The target is TPR repeat-containing protein 02_02 from Orientia tsutsugamushi.

Target sequence: MNKLGQYQDAIWNFDLAIKYKPDFPDAYYNKGIALNKLGQHQEAMESCNLAIKYDSDNVYAYQLANELAKK

Starting minibinder: PTLEEYGDRLAAALREPAATDSDDVTDLLDALREFFSAVKRSGDRELLDAVSVNARRALGSDDPAEIVTQAAIVSGFYRVHVRDNS

Co-folded model of the target and the binder:
Amino acid sequence: MNKLGQYQDAIWNFDLAIKYKPDFPDAYYNKGIALNKLGQHQEAMESCNLAIKYDSDNVYAYQLANELAKK
Amino acid sequence: PTLEEYGDRLAAALREPAATDSDDVTDLLDALREFFSAVKRSGDRELLDAVSVNARRALGSDDPAEIVTQAAIVSGFYRVHVRDNS
Repeated sequence: MNKLGQYQDAIWNFDLAIKYKPDFPDAYYNKGIALNKLGQHQEAMESCNLAIKYDSDNVYAYQLANELAKK
Repeated sequence: PTLEEYGDRLAAALREPAATDSDDVTDLLDALREFFSAVKRSGDRELLDAVSVNARRALGSDDPAEIVTQAAIVSGFYRVHVRDNS
């Protein structure tokens, strides 16, 4: 499976987790990573902000948001 | 079976429509346990550290929704973060 298909499959898994736990920061953070790797930077930033909303101590989510802001 | 094959089986177990509302939790836990064991045998400490918390939560839970949620993070993380770190 190519990397683009792997990222899309990953997003499907994270969306499944969000369906059952809508305030799960891990799911939003990892979805943001996958969306960024797909080049969907606006969606990645939206997901990253939700990760921060539900876990304001997640330094990796802030790092991702900073990376996306440079685009 | 390779680590990639165990990862594929884990992802497949998550895609079953009844996995969250049915007895398919047994198949999901089996796939997760096999994947986690394969990670341990791989010697990839970064992967092991990254998935251990979520895998242990799923394997120690009796709540199907929590099992699905935690196993989904393990499967998705493997596809995003560690398969690129060879």

All structures and binding effects here are computed, not measured.

## Mutant 1

Problem: Is there any binding benefit from p.Val68Ile, in the binder's helix 4?

Solution: Yes, a predicted benefit. Valine meets target Leu16, while isoleucine also reaches Tyr20, plausibly burying more hydrophobic surface. This mutant becomes the incumbent, the design to build on until another beats it.

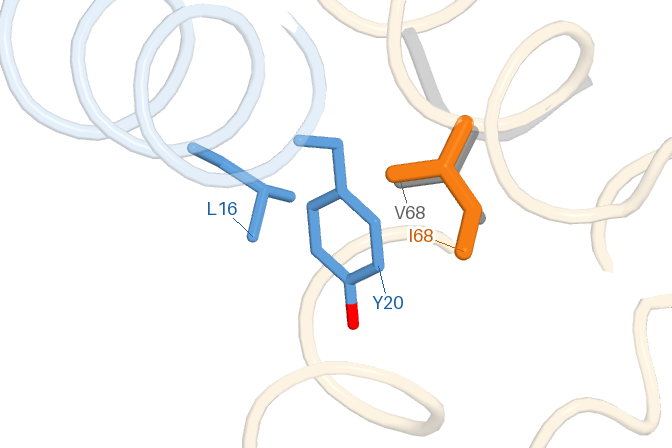
Binder p.Val68Ile, old side chain gray and new orange, with target Leu16 and Tyr20 in blue. Throughout, dashed lines are the polar contacts of just the one model drawn; the text counts only contacts that most of the models share.

## Mutant 2

Problem: Does p.Asn54Tyr + p.Phe77Arg lose affinity for the target?

Solution: No, predicted affinity rises greatly. On helix 3, Tyr54 keeps asparagine's hydrogen bond to target Asp26 and also rests against that residue. On helix 4, Phe77 only grazes target Phe14 and Asn30, whereas Arg77 lies against both and hydrogen-bonds to Asn30. Neither substitution can be credited alone, and both carry forward.

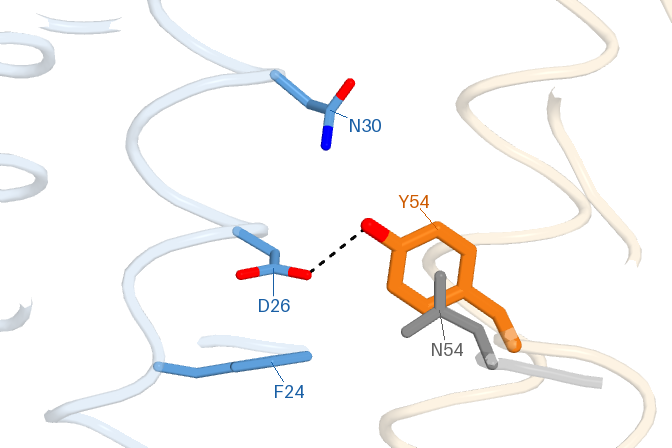
Binder p.Asn54Tyr with target Phe24, Asp26 and Asn30.

## Mutant 3

Problem: Would p.Ala18Trp hurt the binder's grip?

Solution: No, binding is expected to hold steady. Ala18, on helix 1, touches target Trp12. The much larger tryptophan finds no lasting partner and is not kept.

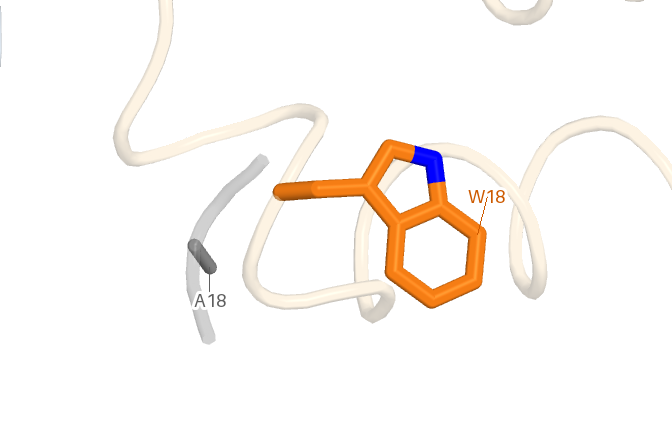
Binder p.Ala18Trp, old binder overlaid on the new pose, with no target residue near enough to draw.

## Mutant 4

Problem: What does p.Tyr54Asp + p.Arg83Val do to binding?

Solution: It weakens predicted binding. Asp54 replaces tyrosine's hydrogen bond and packing with a negative charge beside target Asp26, probably causing repulsion. On helix 4, Val83 retains arginine's contacts with target Lys3, Gln6 and Tyr7 while removing a positive charge near Lys3, but any relief appears outweighed.

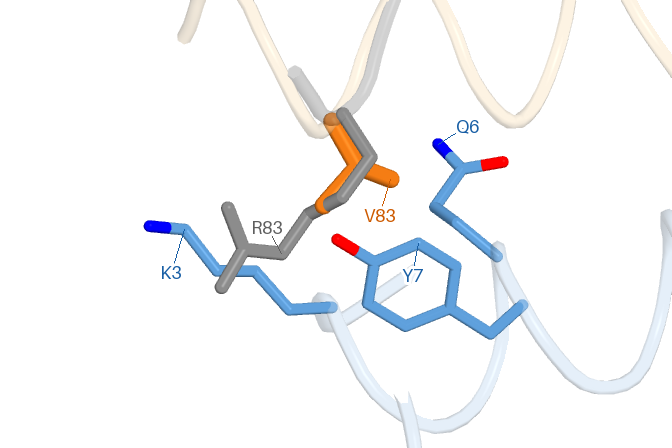
Binder p.Arg83Val with target Lys3, Gln6 and Tyr7.

## Mutant 5

Problem: Does p.Ile68Val bind less well than the incumbent?

Solution: No, about as well, by prediction. In this background valine also reaches both target Leu16 and Tyr20, which may explain why isoleucine's earlier advantage fades. Ile68 stays.

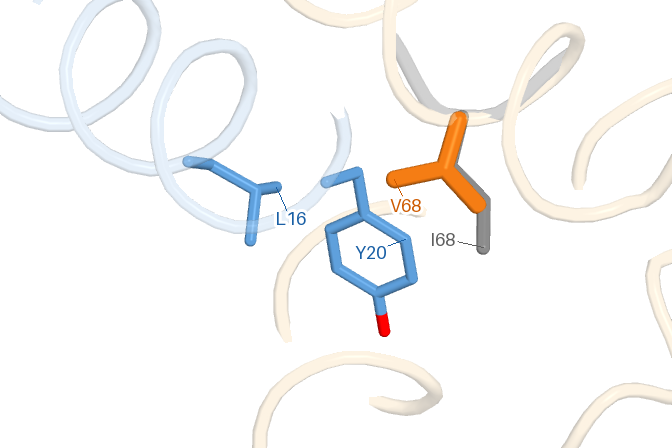
Binder p.Ile68Val with target Leu16 and Tyr20.

## Mutant 6

Problem: Does any binding benefit come from p.Thr69Glu + p.Ile73Arg?

Solution: None; it is a large predicted liability. On helix 4, Thr69 meets target Ala17, Lys21 and Phe24, and Ile73 nestles among target Phe14, Ala17, Phe24 and Ala27. The mutant cannot be placed reliably, so its contacts are unknown. Burying charges in this mostly nonpolar patch is probably costly.

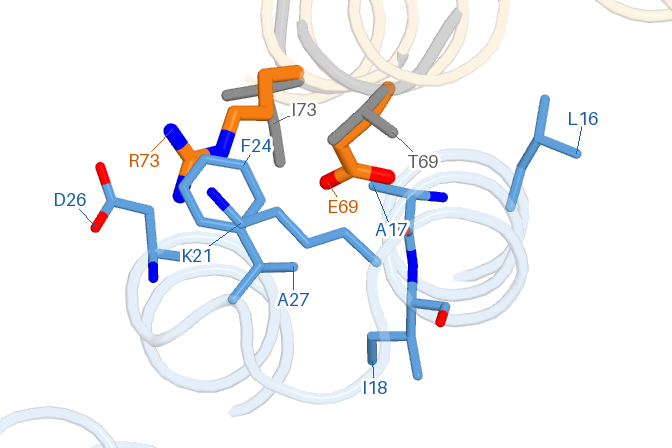
Binder p.Thr69Glu + p.Ile73Arg, overlaid on the earlier pose, with target residues including Ala17, Lys21, Phe24 and Ala27.

## Mutant 7

Problem: Does p.Ala72Glu + p.Ser75Thr, in helix 4, lose affinity?

Solution: Yes, computed affinity falls sharply. Ala72 fits against target Asn13, Leu16 and Ala17; glutamate meets Ala10, Asn13 and Phe14, hydrogen-bonding to Asn13. Thr75 loses serine's faint touch on target Asn13. The binder shifts, breaking its Tyr54 hydrogen bond to target Asp26, perhaps because glutamate cannot fit alanine's space.

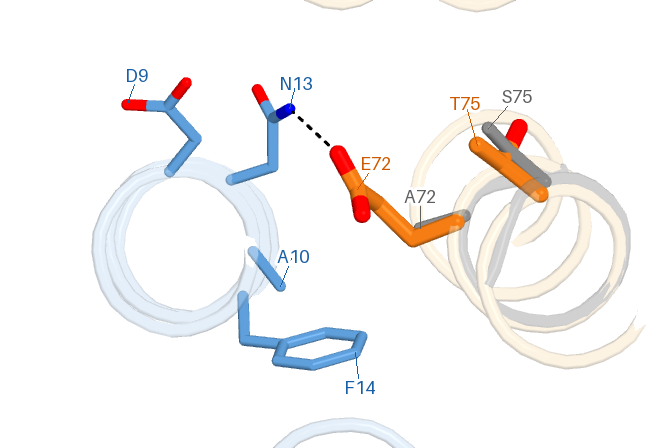
Binder p.Ala72Glu + p.Ser75Thr, old binder overlaid on the new pose, with target Asp9, Ala10, Asn13 and Phe14.

## Mutant 8

Problem: Would p.Arg57Lys loosen the binder's grip?

Solution: Yes, it is predicted to weaken binding. Arg57, on helix 3, brushes target Phe24 and Asp26; lysine holds no stable contact. Binder Arg79 also loses its salt bridge to target Asp9, and binder Val80 leaves target Tyr7. Positive charge alone seems insufficient, though these distant losses have no obvious explanation.

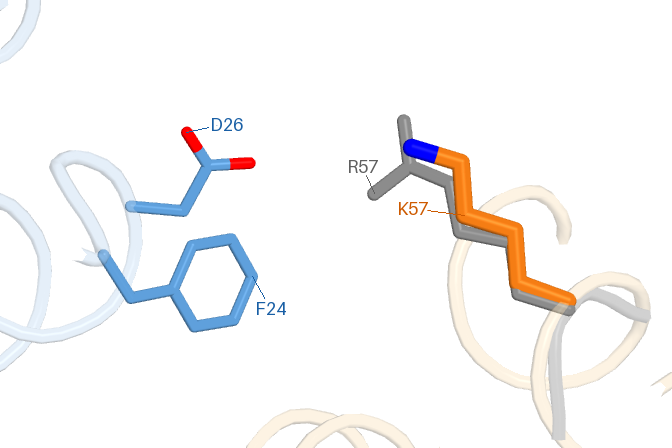
Binder p.Arg57Lys with target Phe24 and Asp26.

## Mutant 9

Problem: What does p.Leu14Ile do to binding?

Solution: Nothing notable; modelled binding holds steady. Leu14, on helix 1, leans on target Leu16, while isoleucine skims Trp12, Asn13 and Leu16. The lighter contact seems tolerated, but the incumbent stands.

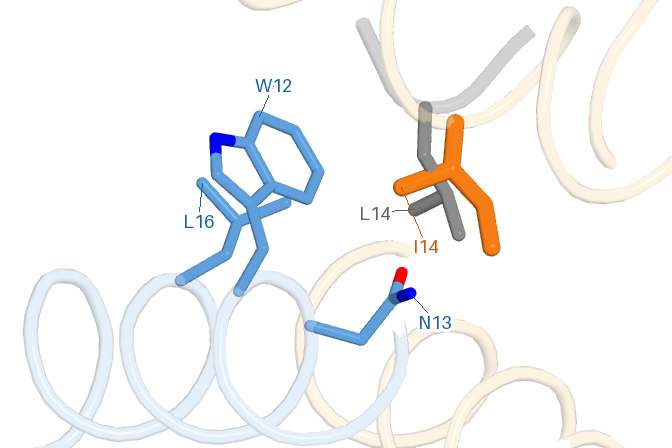
Binder p.Leu14Ile with target Trp12, Asn13 and Leu16.

## Mutant 10

Problem: Does p.Arg15Met + p.Asp84Thr bind less well than the incumbent?

Solution: Yes, less well in the prediction. On helix 1, Met15 preserves arginine's contact with target Trp12. On helix 4, Thr84 gives up aspartate's hydrogen bond to target Tyr7 and salt bridge to Lys37. Those polar losses are a likely cause, although neither substitution is tested alone.

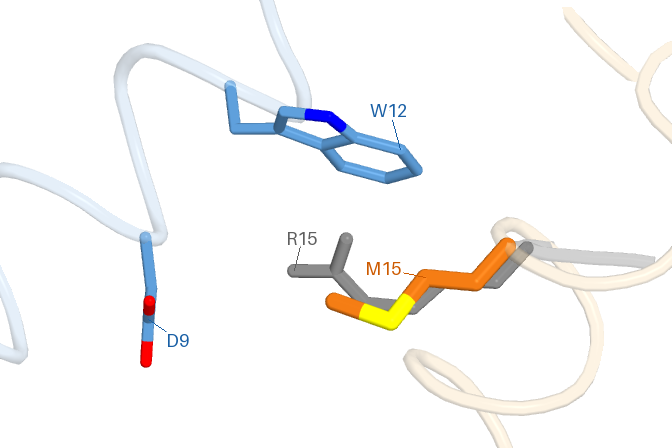
Binder p.Arg15Met with target Asp9 and Trp12.

## Mutant 11

Problem: Any binding benefit from p.Val80Tyr?

Solution: None; it is a predicted liability. Val80, on helix 4, touches target Tyr7. Tyrosine adds target Ala10, Phe14 and Ile33, plus a hydrogen bond to Asn30, while binder Arg79 loses target Gln6. The richer contacts do not explain the decline, though the ring may crowd the interface.

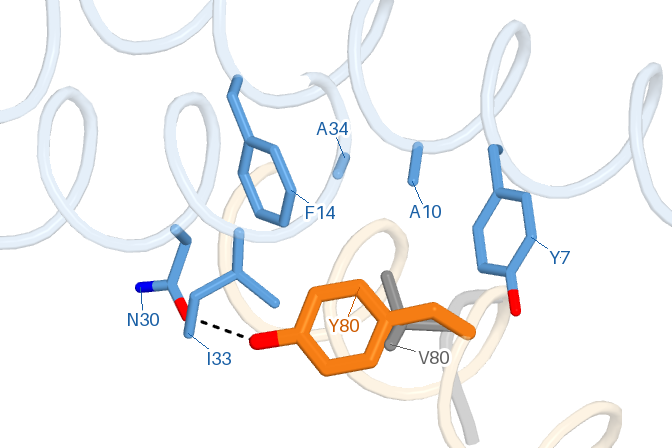
Binder p.Val80Tyr with target Tyr7, Ala10, Phe14, Asn30, Ile33 and Ala34.

## Mutant 12

Problem: Does p.Arg15Leu + p.Ala72Met lose affinity for the target?

Solution: Yes, much predicted affinity is lost. Leu15 still meets target Trp12, and Met72 adds target Tyr20 to alanine's contacts. However, binder Leu14 and Ile68 both lose target Leu16. As in mutant 7, a larger residue 72 may disturb the fit, but neither mutant isolates it.

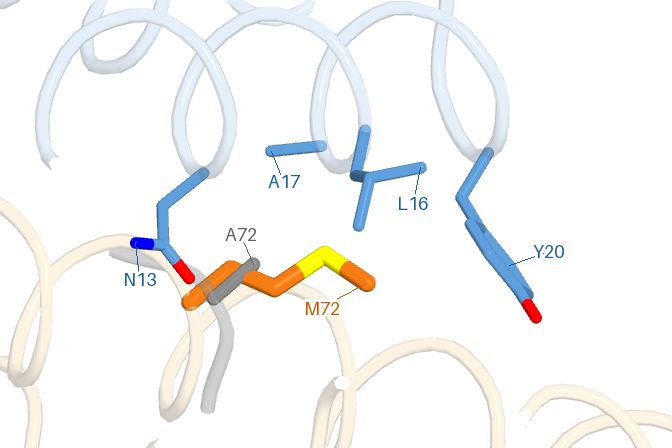
Binder p.Ala72Met with target Asn13, Leu16, Ala17 and Tyr20.

## Mutant 13

Problem: Would p.Arg83Ala hurt the binder's grip?

Solution: No, it is predicted to improve it. Alanine keeps contact with target Gln6 and Tyr7 but removes the positive charge beside Lys3, probably easing repulsion. Binder Ser75 also gains a hydrogen bond to target Asn13. This mutant becomes the incumbent.

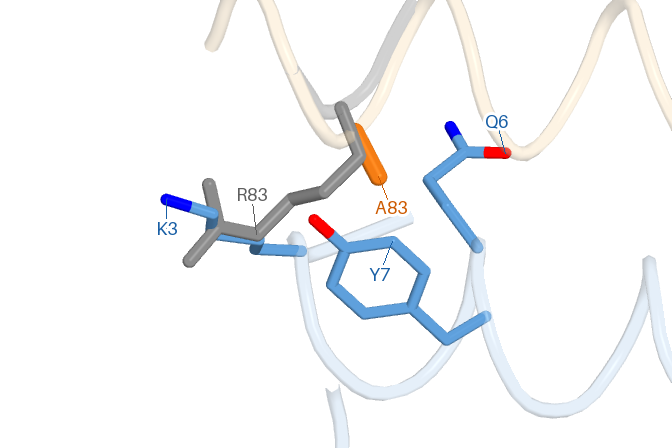
Binder p.Arg83Ala with target Lys3, Gln6 and Tyr7.

## Mutant 14

Problem: What does p.Thr69Ile + p.Ala83Leu do to binding?

Solution: It greatly weakens modelled binding. Ile69 keeps target Lys21 and Phe24 but trades Ala17 for Tyr20, while Leu83 adds target Lys3. Binder Ala72 also loses target Ala17, and binder Ser75 its hydrogen bond. Extra bulk at either substituted site may unseat helix 4.

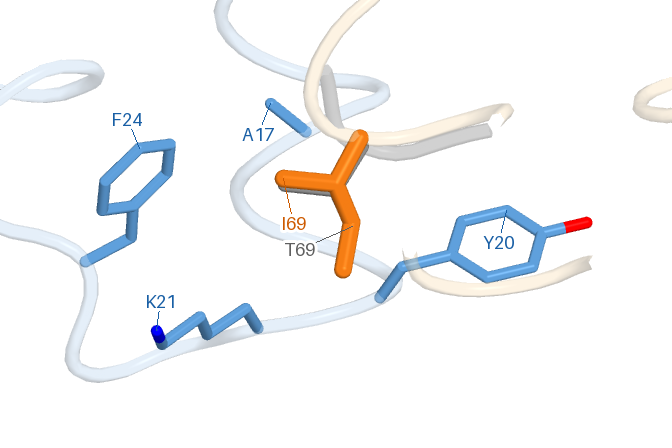
Binder p.Thr69Ile with target Ala17, Tyr20, Lys21 and Phe24.

## Mutant 15

Problem: Does p.Gln70Arg + p.Val82Ala bind less well than the incumbent?

Solution: No, it is computed to bind about as well. Arg70 meets target Phe24 as glutamine does, and Ala82 reduces valine's contact with target Gln6 to a graze. These helix 4 positions appear tolerant, and neither substitution is kept.

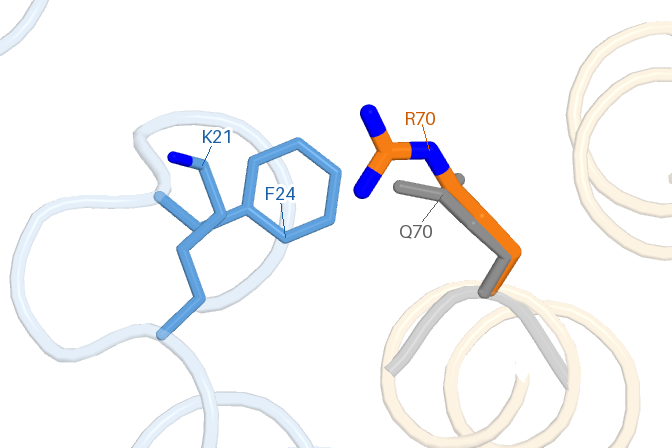
Binder p.Gln70Arg with target Lys21 and Phe24.

## Mutant 16

Problem: Is there any binding benefit from p.Ile73Leu?

Solution: No benefit and no harm are predicted. Leucine loses target Ala17 but retains Phe14, Phe24 and Ala27, apparently covering enough of this hydrophobic patch. Ile73 stays.

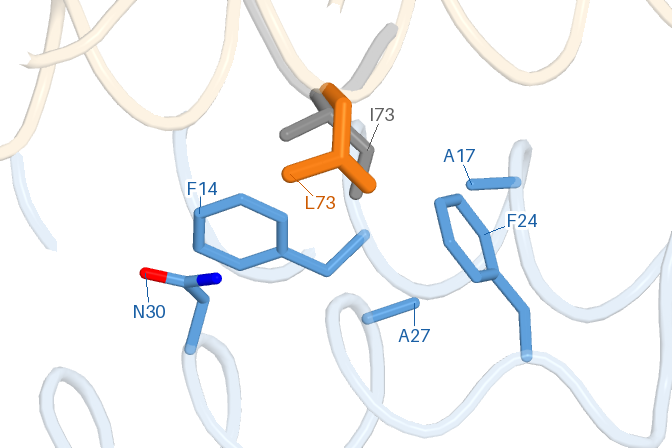
Binder p.Ile73Leu with target Phe14, Ala17, Phe24, Ala27 and Asn30.

## What the predictions favor

The best design is mutant 13, carrying p.Asn54Tyr + p.Val68Ile + p.Phe77Arg + p.Arg83Ala, with far better predicted binding than the start.

Final sequence: PTLEEYGDRLAAALREPAATDSDDVTDLLDALREFFSAVKRSGDRELLDAVSVYARRALGSDDPAEIITQAAIVSGRYRVHVADNS

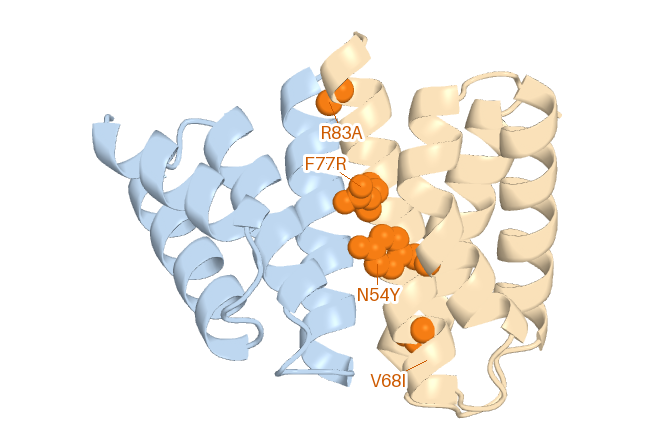
The final complex, target pale blue and binder pale orange, with substituted side chains as orange spheres.

Binder helix 4 carries most of the interface. The predictions favor aliphatic residues at 68, against target Leu16 and Tyr20, and at 73, against target Phe14 and Phe24. They also favor compact side chains at binder Thr69, Ala72, Val80 and Ala83, although the evidence for 69 and 72 comes from paired substitutions.

Among polar contacts, they favor binder Tyr54 and Arg77 together, hydrogen-bonding to target Asp26 and Asn30 respectively, arginine over lysine at binder 57, and probably binder Asp84 facing target Tyr7 and Lys37. They argue against like charges beside target Lys3 or Asp26, charges buried in the nonpolar patch, and added bulk where helix 4 already fits closely.